# Editing an antibody against a HalOD1 domain

The target is a HalOD1 output domain-containing protein from Natronomonas, possibly just one domain of it.

Target sequence: MTFLLTLIEAIAMAEDKEPDELDLFLEDHISTEAIQHLDDHDSESWMLQFELPSHTVQIAGDGTILIDGDDEQSTD

The binder is an antibody Fv with a heavy chain (HC) and a light chain (LC), each numbered sequentially.

Starting design: VH: EVQLVQSGAEVKKPGESLKISCKGSGYTFTSYWIGWVRQMPGKGLEWMGIINPDDSDTRYSPSFQGQVTISADKSISTAYLQWSSLKASDTAMYYCARFAPLTPERFFWGQGTLVTVSS VL: DIQMTQSPSSLSASVGDRVTITCRASQSIDALLNWYQQKPGKAPKLLIYAASSLQSGVPSRFSGSGSGTDFTLTISSLQPEDFATYYCQQSLTSRRTFGQGTKVEVK

Predicted starting complex, target first:
């Protein structure tokens, strides 16, 4: 149930920053409520891609998080 | 060391204007957001709004939109909170703080500015 | 806005007691919750971030737990310096809503 925190940490890692150094409100770019609903879904057979100003983010129902195609973290 | 130093206490009358300040030092001022928090006497903490000092992107709580002006002068590493016409209900402690967009791991608070508005 | 509700509003405790404070969000905030301590006339001090991560310099008797909507701050053995008011705050959105506070008083 920490999917958003894990995503934030993955983005920070891709920028070589601490999470509190990110100049990014996720709510400006994607509905955080929608991501939480997808994460809570019974099926893991989904993938979502969205854009940040400097990154392409891919997340999947199996917990995979890719930032610009690189596997930064996994939300098991 | 990171510091946020706020201007001194104020005693004002209703209808007067006021601008209080928050000066940041010990870090790159334009790299972090500055937020303002109100605490009325004997009450809890209320988020008022935040500003990005680099581009002046400013976001207000609905309760404070149109009631105050948040601004920054990055050339002197200073953020401001301003009223055009004070009310007695503006009597409170006002804190500035360095806020992270997502998590506050490195939160730093100013010492507070007490504003007293009375007839 | 995400409403944060703390319980209890106040409590009385003795040195050595285990103290538990709860915080409920009106919607899921994942683990994006902070706990602050505030003493009279002082700025708030961050204790816990990301629901359970202990801020540097904070004693290990403080711990946080929870995710989603229900969160808990625990002081395992209350010390004299722990009599203060405690606030939760959600950090999911740019409107960083606080709980109303919990005052921990001497019994």

The site includes the target's hydrophobic L4, L5 and I8, an acidic stretch from E18 to D28 surrounding L22, L24 and F25, and helix residues T32, E33 and Q36. Binder residues carry HC or LC; all others are the target's. Every structure and outcome here comes from a computed model of the interface, not from measurement.

## Design 1: HC P104G, HC E105R, LC L92Y

Q: HC P104 has no steady contact, HC E105 sits near the like-charged E18 and D20, and LC L92 rests against T32. What do glycine, arginine and tyrosine do?

A: Predicted affinity is higher, and this becomes the running best. LC Y92 lies against L4, T32 and Q36 and hydrogen-bonds to T32 and the E33 backbone. Neither new HC residue holds a steady contact. The tyrosine's reach and the relief of charge repulsion may both contribute.

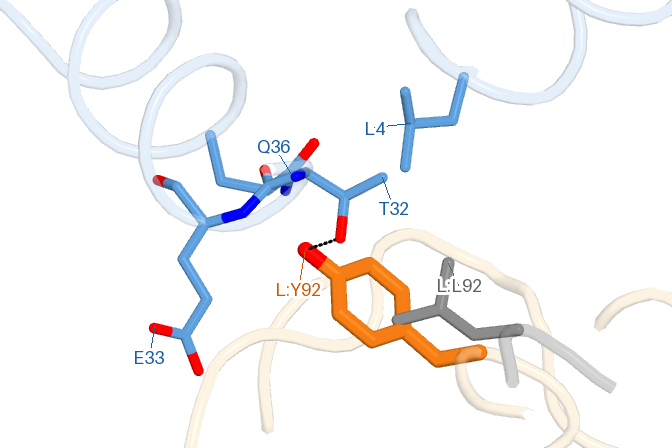
LC L92Y with L4, T32, E33 and Q36, showing the old side chain in gray, the new in orange and target residues in blue. Each close-up shows one of several predicted models, with close polar atoms joined by dashes; a bond that most other predictions lack is treated as absent in the text.

## Design 2: HC W33Y, HC P101G, LC Y92L

Q: HC W33 hydrogen-bonds to D23 and touches F25, HC P101 lies against D23, L24 and F25, and LC Y92 spans L4 to Q36. How do smaller residues fare?

A: Computed binding goes down sharply. HC Y33 keeps both partners, but HC G101 makes only a backbone hydrogen bond with L22, and LC L92 touches only T32. Lost packing at these last two positions is a plausible cause.

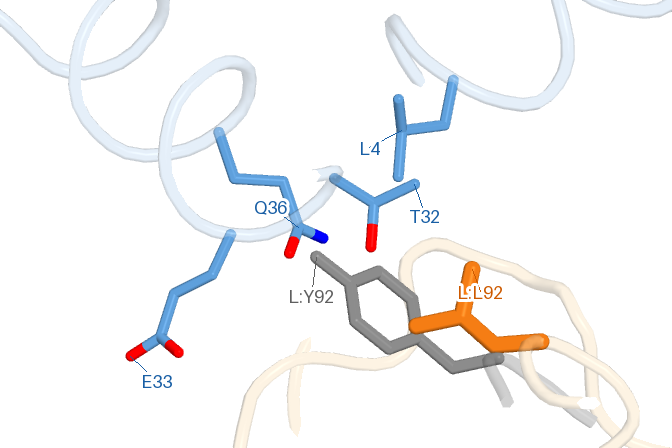
LC Y92L with L4, T32, E33 and Q36.

## Design 3: HC R59F, LC Y92H, LC S94D

Q: HC R59 touches F25 and forms a salt bridge with D28, LC Y92 bonds to T32 and E33, and LC S94 touches F25 and bonds to E27. What follows from replacing them?

A: The edits are predicted to weaken binding greatly, and the model cannot place the binder reliably. Removing a positive charge and adding a negative one probably suits this acidic patch poorly.

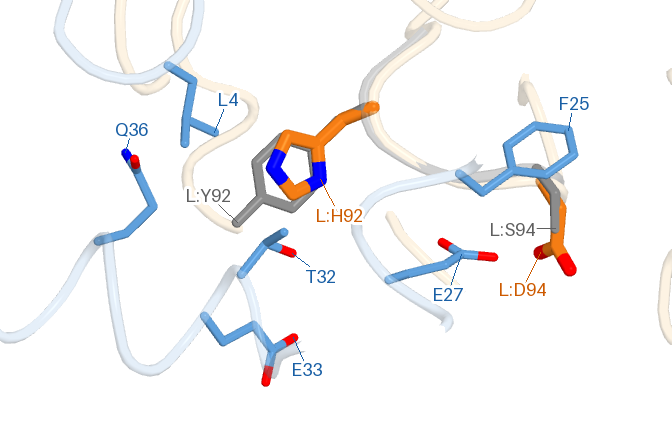
LC Y92H and LC S94D, laid onto the earlier design's pose, with L4, F25, E27, T32, E33 and Q36.

## Design 4: HC P101A

Q: HC P101 nestles against D23, L24 and F25. Can alanine do its job?

A: This edit alone is expected to hurt badly, leaving no trustworthy pose. Proline's ring likely supplies both packing surface and loop stiffness, which alanine, like glycine, would give up.

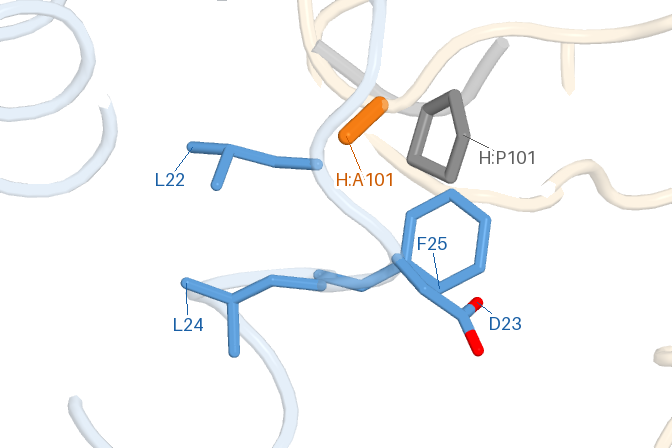
HC P101A with L22, D23, L24 and F25.

## Design 5: HC W33T, HC R59L, LC D30F

Q: HC W33 and HC R59 both touch F25, pairing with D23 and D28 respectively. LC D30 hydrogen-bonds to T2 and the L4 backbone. What happens when all three change?

A: Predicted affinity is far lower, and the binder's position is uncertain. An aspartate can accept hydrogen bonds from exposed backbone amides at the start of a helix, which phenylalanine cannot. The lost aromatic surface and salt bridge could matter just as much.

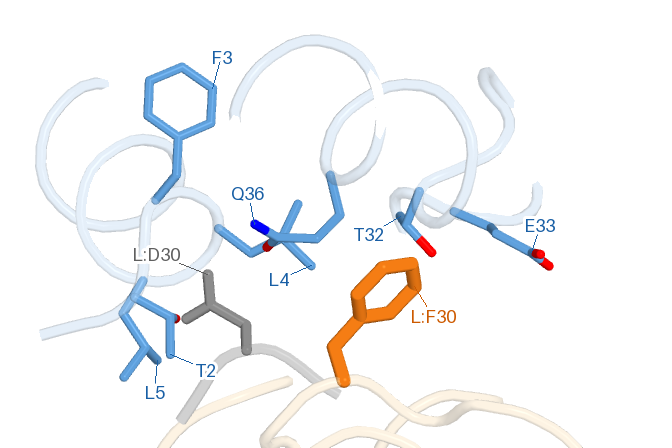
LC D30F with T2, F3, L4, L5, T32, E33 and Q36.

## Design 6: LC S94T

Q: LC S94 touches F25 and hydrogen-bonds to E27 through both backbone and side chain. What does an added methyl group do?

A: Computed binding drops steeply, with no dependable pose. Threonine retains a hydroxyl, so the trouble may be crowding or altered backbone geometry.

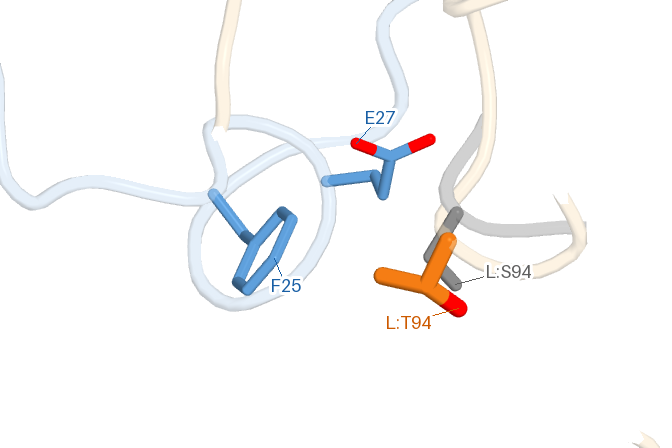
LC S94T with F25 and E27.

## Design 7: HC T103A, LC Y92F, LC R96H

Q: HC T103 touches D20, LC Y92 bonds to T32 and E33, and LC R96 only grazes F25. How do alanine, phenylalanine and histidine compare?

A: They are expected to hurt severely, and no convincing complex emerges. Phenylalanine lacks tyrosine's hydrogen-bonding hydroxyl, a possible cause that cannot be separated from the other edits.

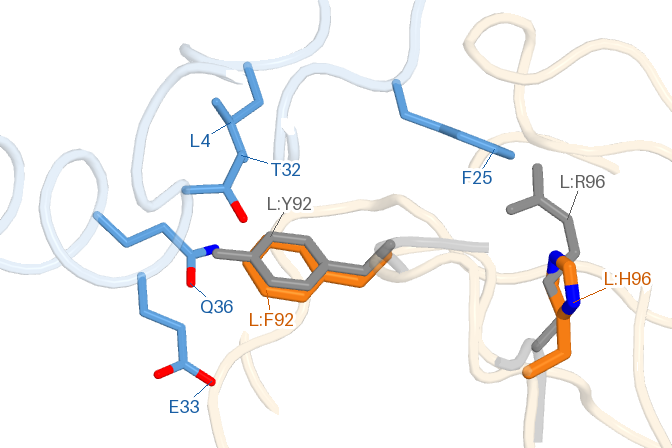
LC Y92F and LC R96H with L4, F25, T32, E33 and Q36.

## Design 8: LC S94P

Q: LC S94 sits against F25 and bonds to E27. Does a rigid proline suit this spot?

A: Proline is predicted to weaken binding greatly, and the pose is unresolved. With neither a hydroxyl nor a backbone NH, it has no hydrogen bond to donate to E27.

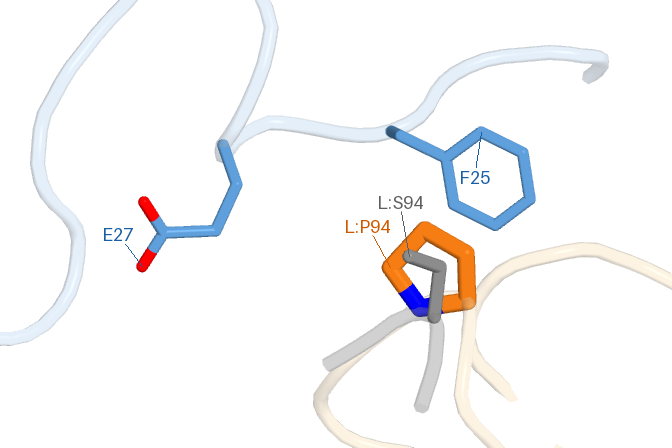
LC S94P with F25 and E27.

## Design 9: LC S94N

Q: Can asparagine, another polar residue, take over the contacts of LC S94 with F25 and E27?

A: Predicted affinity is much lower, again without a reliable placement. Threonine, proline and asparagine are all bulkier than serine, suggesting a tight space where polarity is not enough.

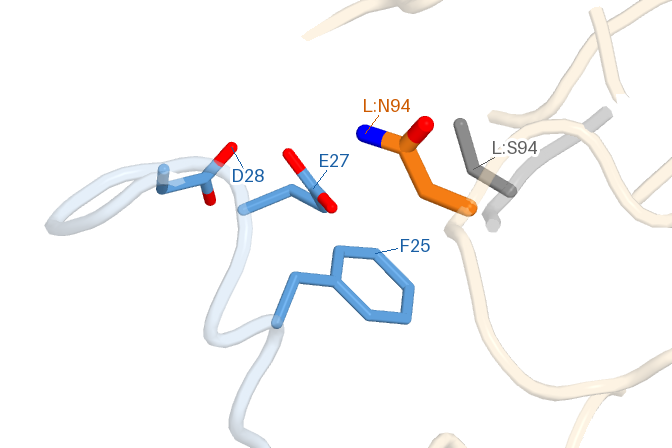
LC S94N with F25, E27 and D28.

## Design 10: HC L102Y

Q: HC L102 packs against I8, L22 and L24. What does tyrosine do among these hydrophobic residues?

A: Computed binding goes up, making this the running best. HC Y102 trades L22 and L24 for F25, keeps I8 and hydrogen-bonds to the L26 backbone. A ring with a polar tip seems to suit a greasy patch with backbone within reach. Elsewhere, HC R106 gains a salt bridge with E21, while some hydrogen bonds to D23 and T2 disappear.

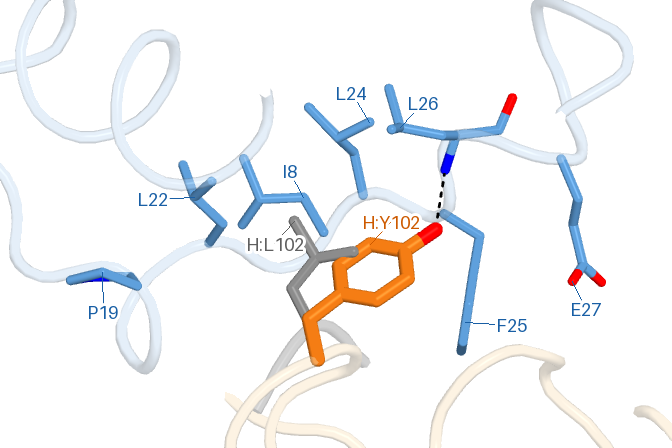
HC L102Y with I8, P19, L22, L24, F25, L26 and E27.

## Design 11: HC Y102W, HC R105F, LC S28L

Q: HC Y102 touches I8 and F25 and bonds to L26, HC R105 now forms a salt bridge with D20, and LC S28 bonds to Q36. What do more hydrophobic residues bring?

A: Predicted affinity falls a long way. HC W102 touches I8, L22 and L26 and makes a backbone bond with L24, but lacks the bond to L26. HC F105 has no steady partner. LC L28 touches M1 and keeps only its backbone bond to Q36. The HC R106 bridge to E21 also goes, so lost polar contacts probably outweigh the new packing.

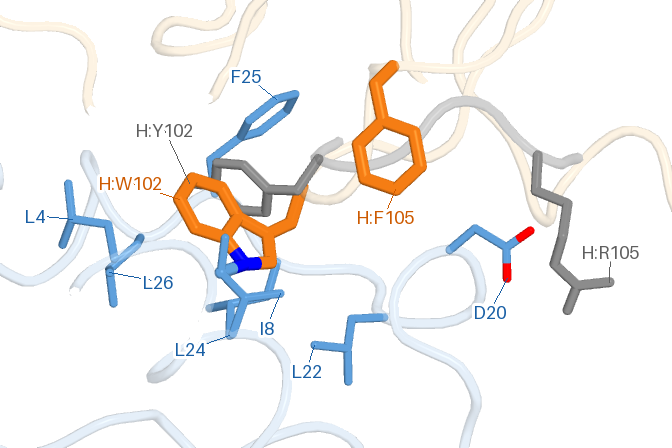
HC Y102W and HC R105F with L4, I8, D20, L22, L24, F25 and L26.

## Design 12: HC Y102R, LC D30S, LC Y92W

Q: HC Y102 sits against I8 and F25, LC D30 bonds to the backbone of F3, L4 and L5, and LC Y92 bonds to T32, E33 and Q36. How do their replacements fare?

A: The combination is expected to hurt greatly, and the model settles on no clear pose. Arginine may bring charge into a hydrophobic patch, serine may cap the helix less well, and tryptophan lacks the hydroxyl.

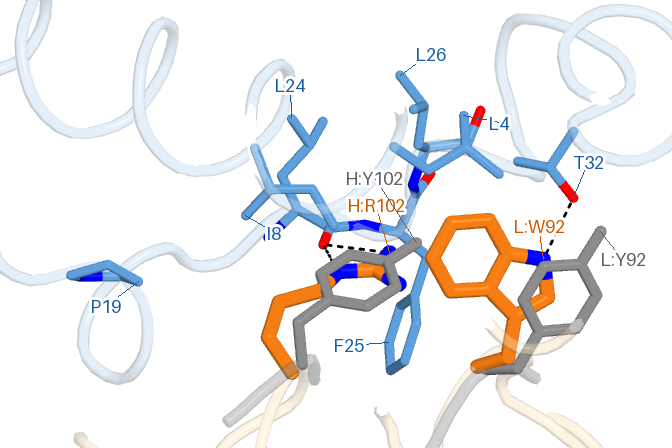
HC Y102R and LC Y92W with L4, I8, P19, L24, F25, L26 and T32.

## Design 13: HC Y32D, HC T103M, LC R95L

Q: HC Y32 only brushes D20, HC T103 hydrogen-bonds to the D20 backbone, and LC R95 has no steady contact. What do aspartate, methionine and leucine do?

A: They are predicted to strengthen binding, and all three join the running best. HC M103 gives up the hydrogen bond but reaches L5, P19 and D20, while HC D32 and LC L95 remain peripheral. LC Y92 adds packing against E33, and HC R106 loses its salt bridge. Methionine's flexible, nonpolar reach is a plausible explanation, though it is not tested alone.

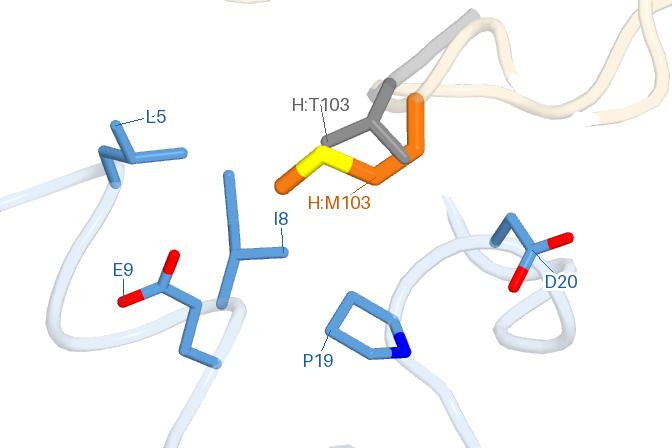
HC T103M with L5, I8, E9, P19 and D20.

## Design 14: HC Y102W, LC L32E, LC Y92H

Q: HC Y102 and LC L32 both touch I8, and LC Y92 lies along T32, E33 and Q36. What comes of changing them together?

A: Computed binding goes far down, and the docking is uncertain. Glutamate would put a charge beside the nonpolar I8, and both tyrosine hydroxyls are gone; any of these could be responsible.

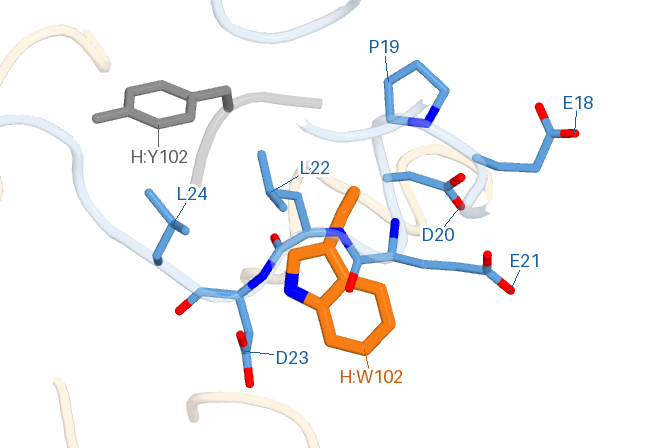
HC Y102W, laid onto the earlier design's pose, with target residues E18 through L24.

## Design 15: HC R59Y, LC A50V, LC S94L

Q: HC R59 now forms salt bridges with E27 and D28, LC A50 touches L5, and LC S94 bonds to E27. Do tyrosine, valine and leucine fit?

A: Predicted affinity is much lower, with no credible pose. E27 would lose its side-chain partners on both chains, and the added bulk may crowd the interface.

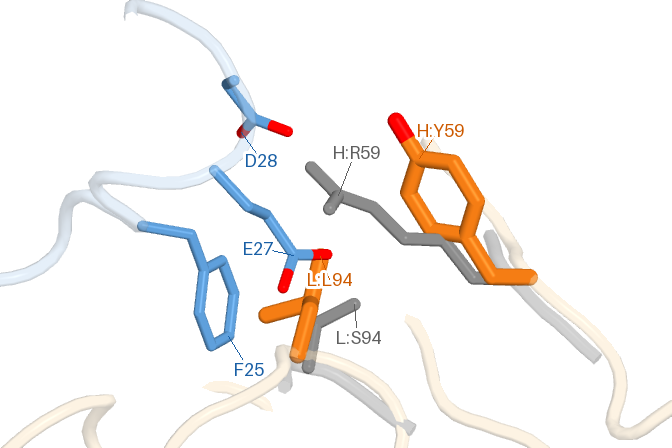
HC R59Y and LC S94L, laid onto the earlier design's pose, with F25, E27 and D28.

## Design 16: HC R59N, LC I29Y, LC Y92K

Q: HC R59 pairs with E27 and D28, LC I29 skims Q36, and LC Y92 packs against L4, T32, E33 and Q36. What do these swaps yield?

A: They are expected to hurt substantially, leaving the binder without a well-defined position. Asparagine cannot form salt bridges, and lysine, despite the nearby E33, probably cannot replace the ring's packing.

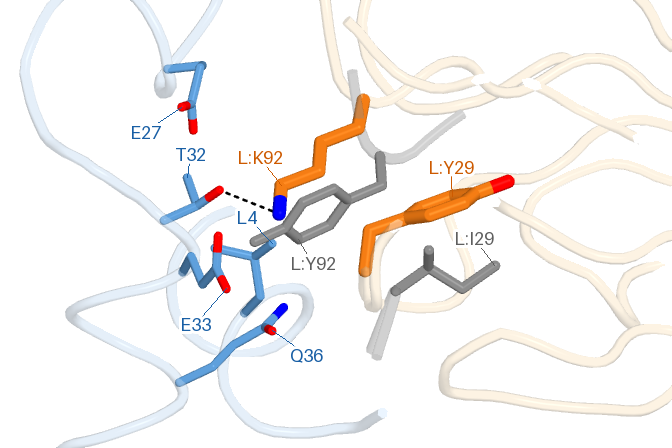
LC Y92K and LC I29Y with L4, E27, T32, E33 and Q36.

## Design 17: HC I50L, HC Y102L, LC S28T

Q: HC I50 touches F25, HC Y102 bonds to the L26 backbone, and LC S28 bonds to Q36. What is the effect of leucines and a threonine?

A: Computed binding goes down markedly. HC L50 still touches F25, HC L102 returns to I8, L22 and L24, and LC T28 touches Q36 without bonding. LC D30 gains a bond to T2 but loses those to F3 and L5. Design 10 suggests that giving up the tyrosine explains part of the drop.

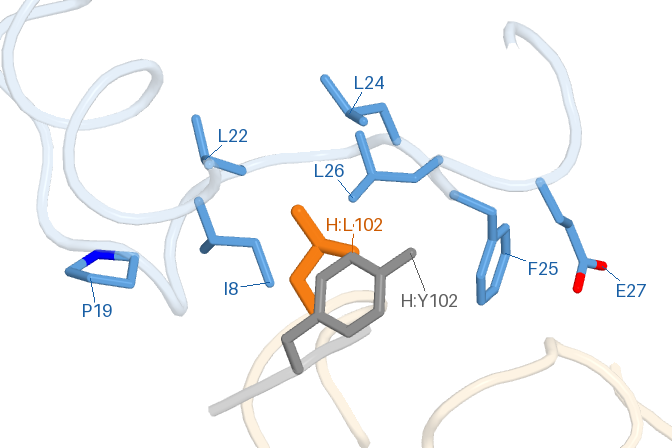
HC Y102L with I8, P19, L22, L24, F25, L26 and E27.

## The overall best

Design 13 is the best overall, with a confidently modelled interface and far higher predicted affinity than the start. It carries HC Y32D, HC L102Y, HC T103M, HC P104G, HC E105R, LC L92Y and LC R95L.

Final design: VH: EVQLVQSGAEVKKPGESLKISCKGSGYTFTSDWIGWVRQMPGKGLEWMGIINPDDSDTRYSPSFQGQVTISADKSISTAYLQWSSLKASDTAMYYCARFAPYMGRRFFWGQGTLVTVSS VL: DIQMTQSPSSLSASVGDRVTITCRASQSIDALLNWYQQKPGKAPKLLIYAASSLQSGVPSRFSGSGSGTDFTLTISSLQPEDFATYYCQQSYTSLRTFGQGTKVEVK

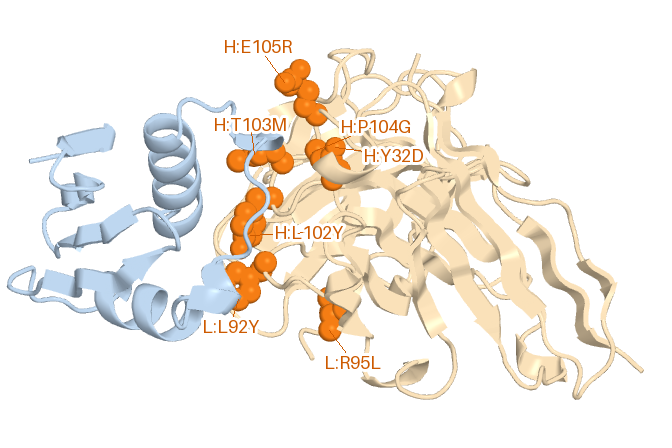
The whole final complex, with the target pale blue, the binder pale orange and side chains that differ from the start as orange spheres.

## What this target wants

The predictions favor proline at HC 101 against L22 through F25, tyrosine at HC 102 to pack on I8 and F25 and bond to L26, and a small serine at LC 94 beside E27. These preferences rest on single edits.

Combined edits suggest the rest: tyrosine at LC 92 along T32, E33 and Q36, a flexible hydrophobe at HC 103 near L5 and P19, and arginines at HC 59 and HC 105 facing E27, D28 and D20. The best design also keeps an aromatic at HC 33 against F25, aspartate at LC 30 for the backbone of F3 to L5, and serine at LC 28 for Q36.

The predictions argue against enlarging LC 94, shrinking HC 101, placing acids beside the target's acids or charges beside I8, and trading the interface's hydrogen bonds and salt bridges wholesale for hydrophobic bulk.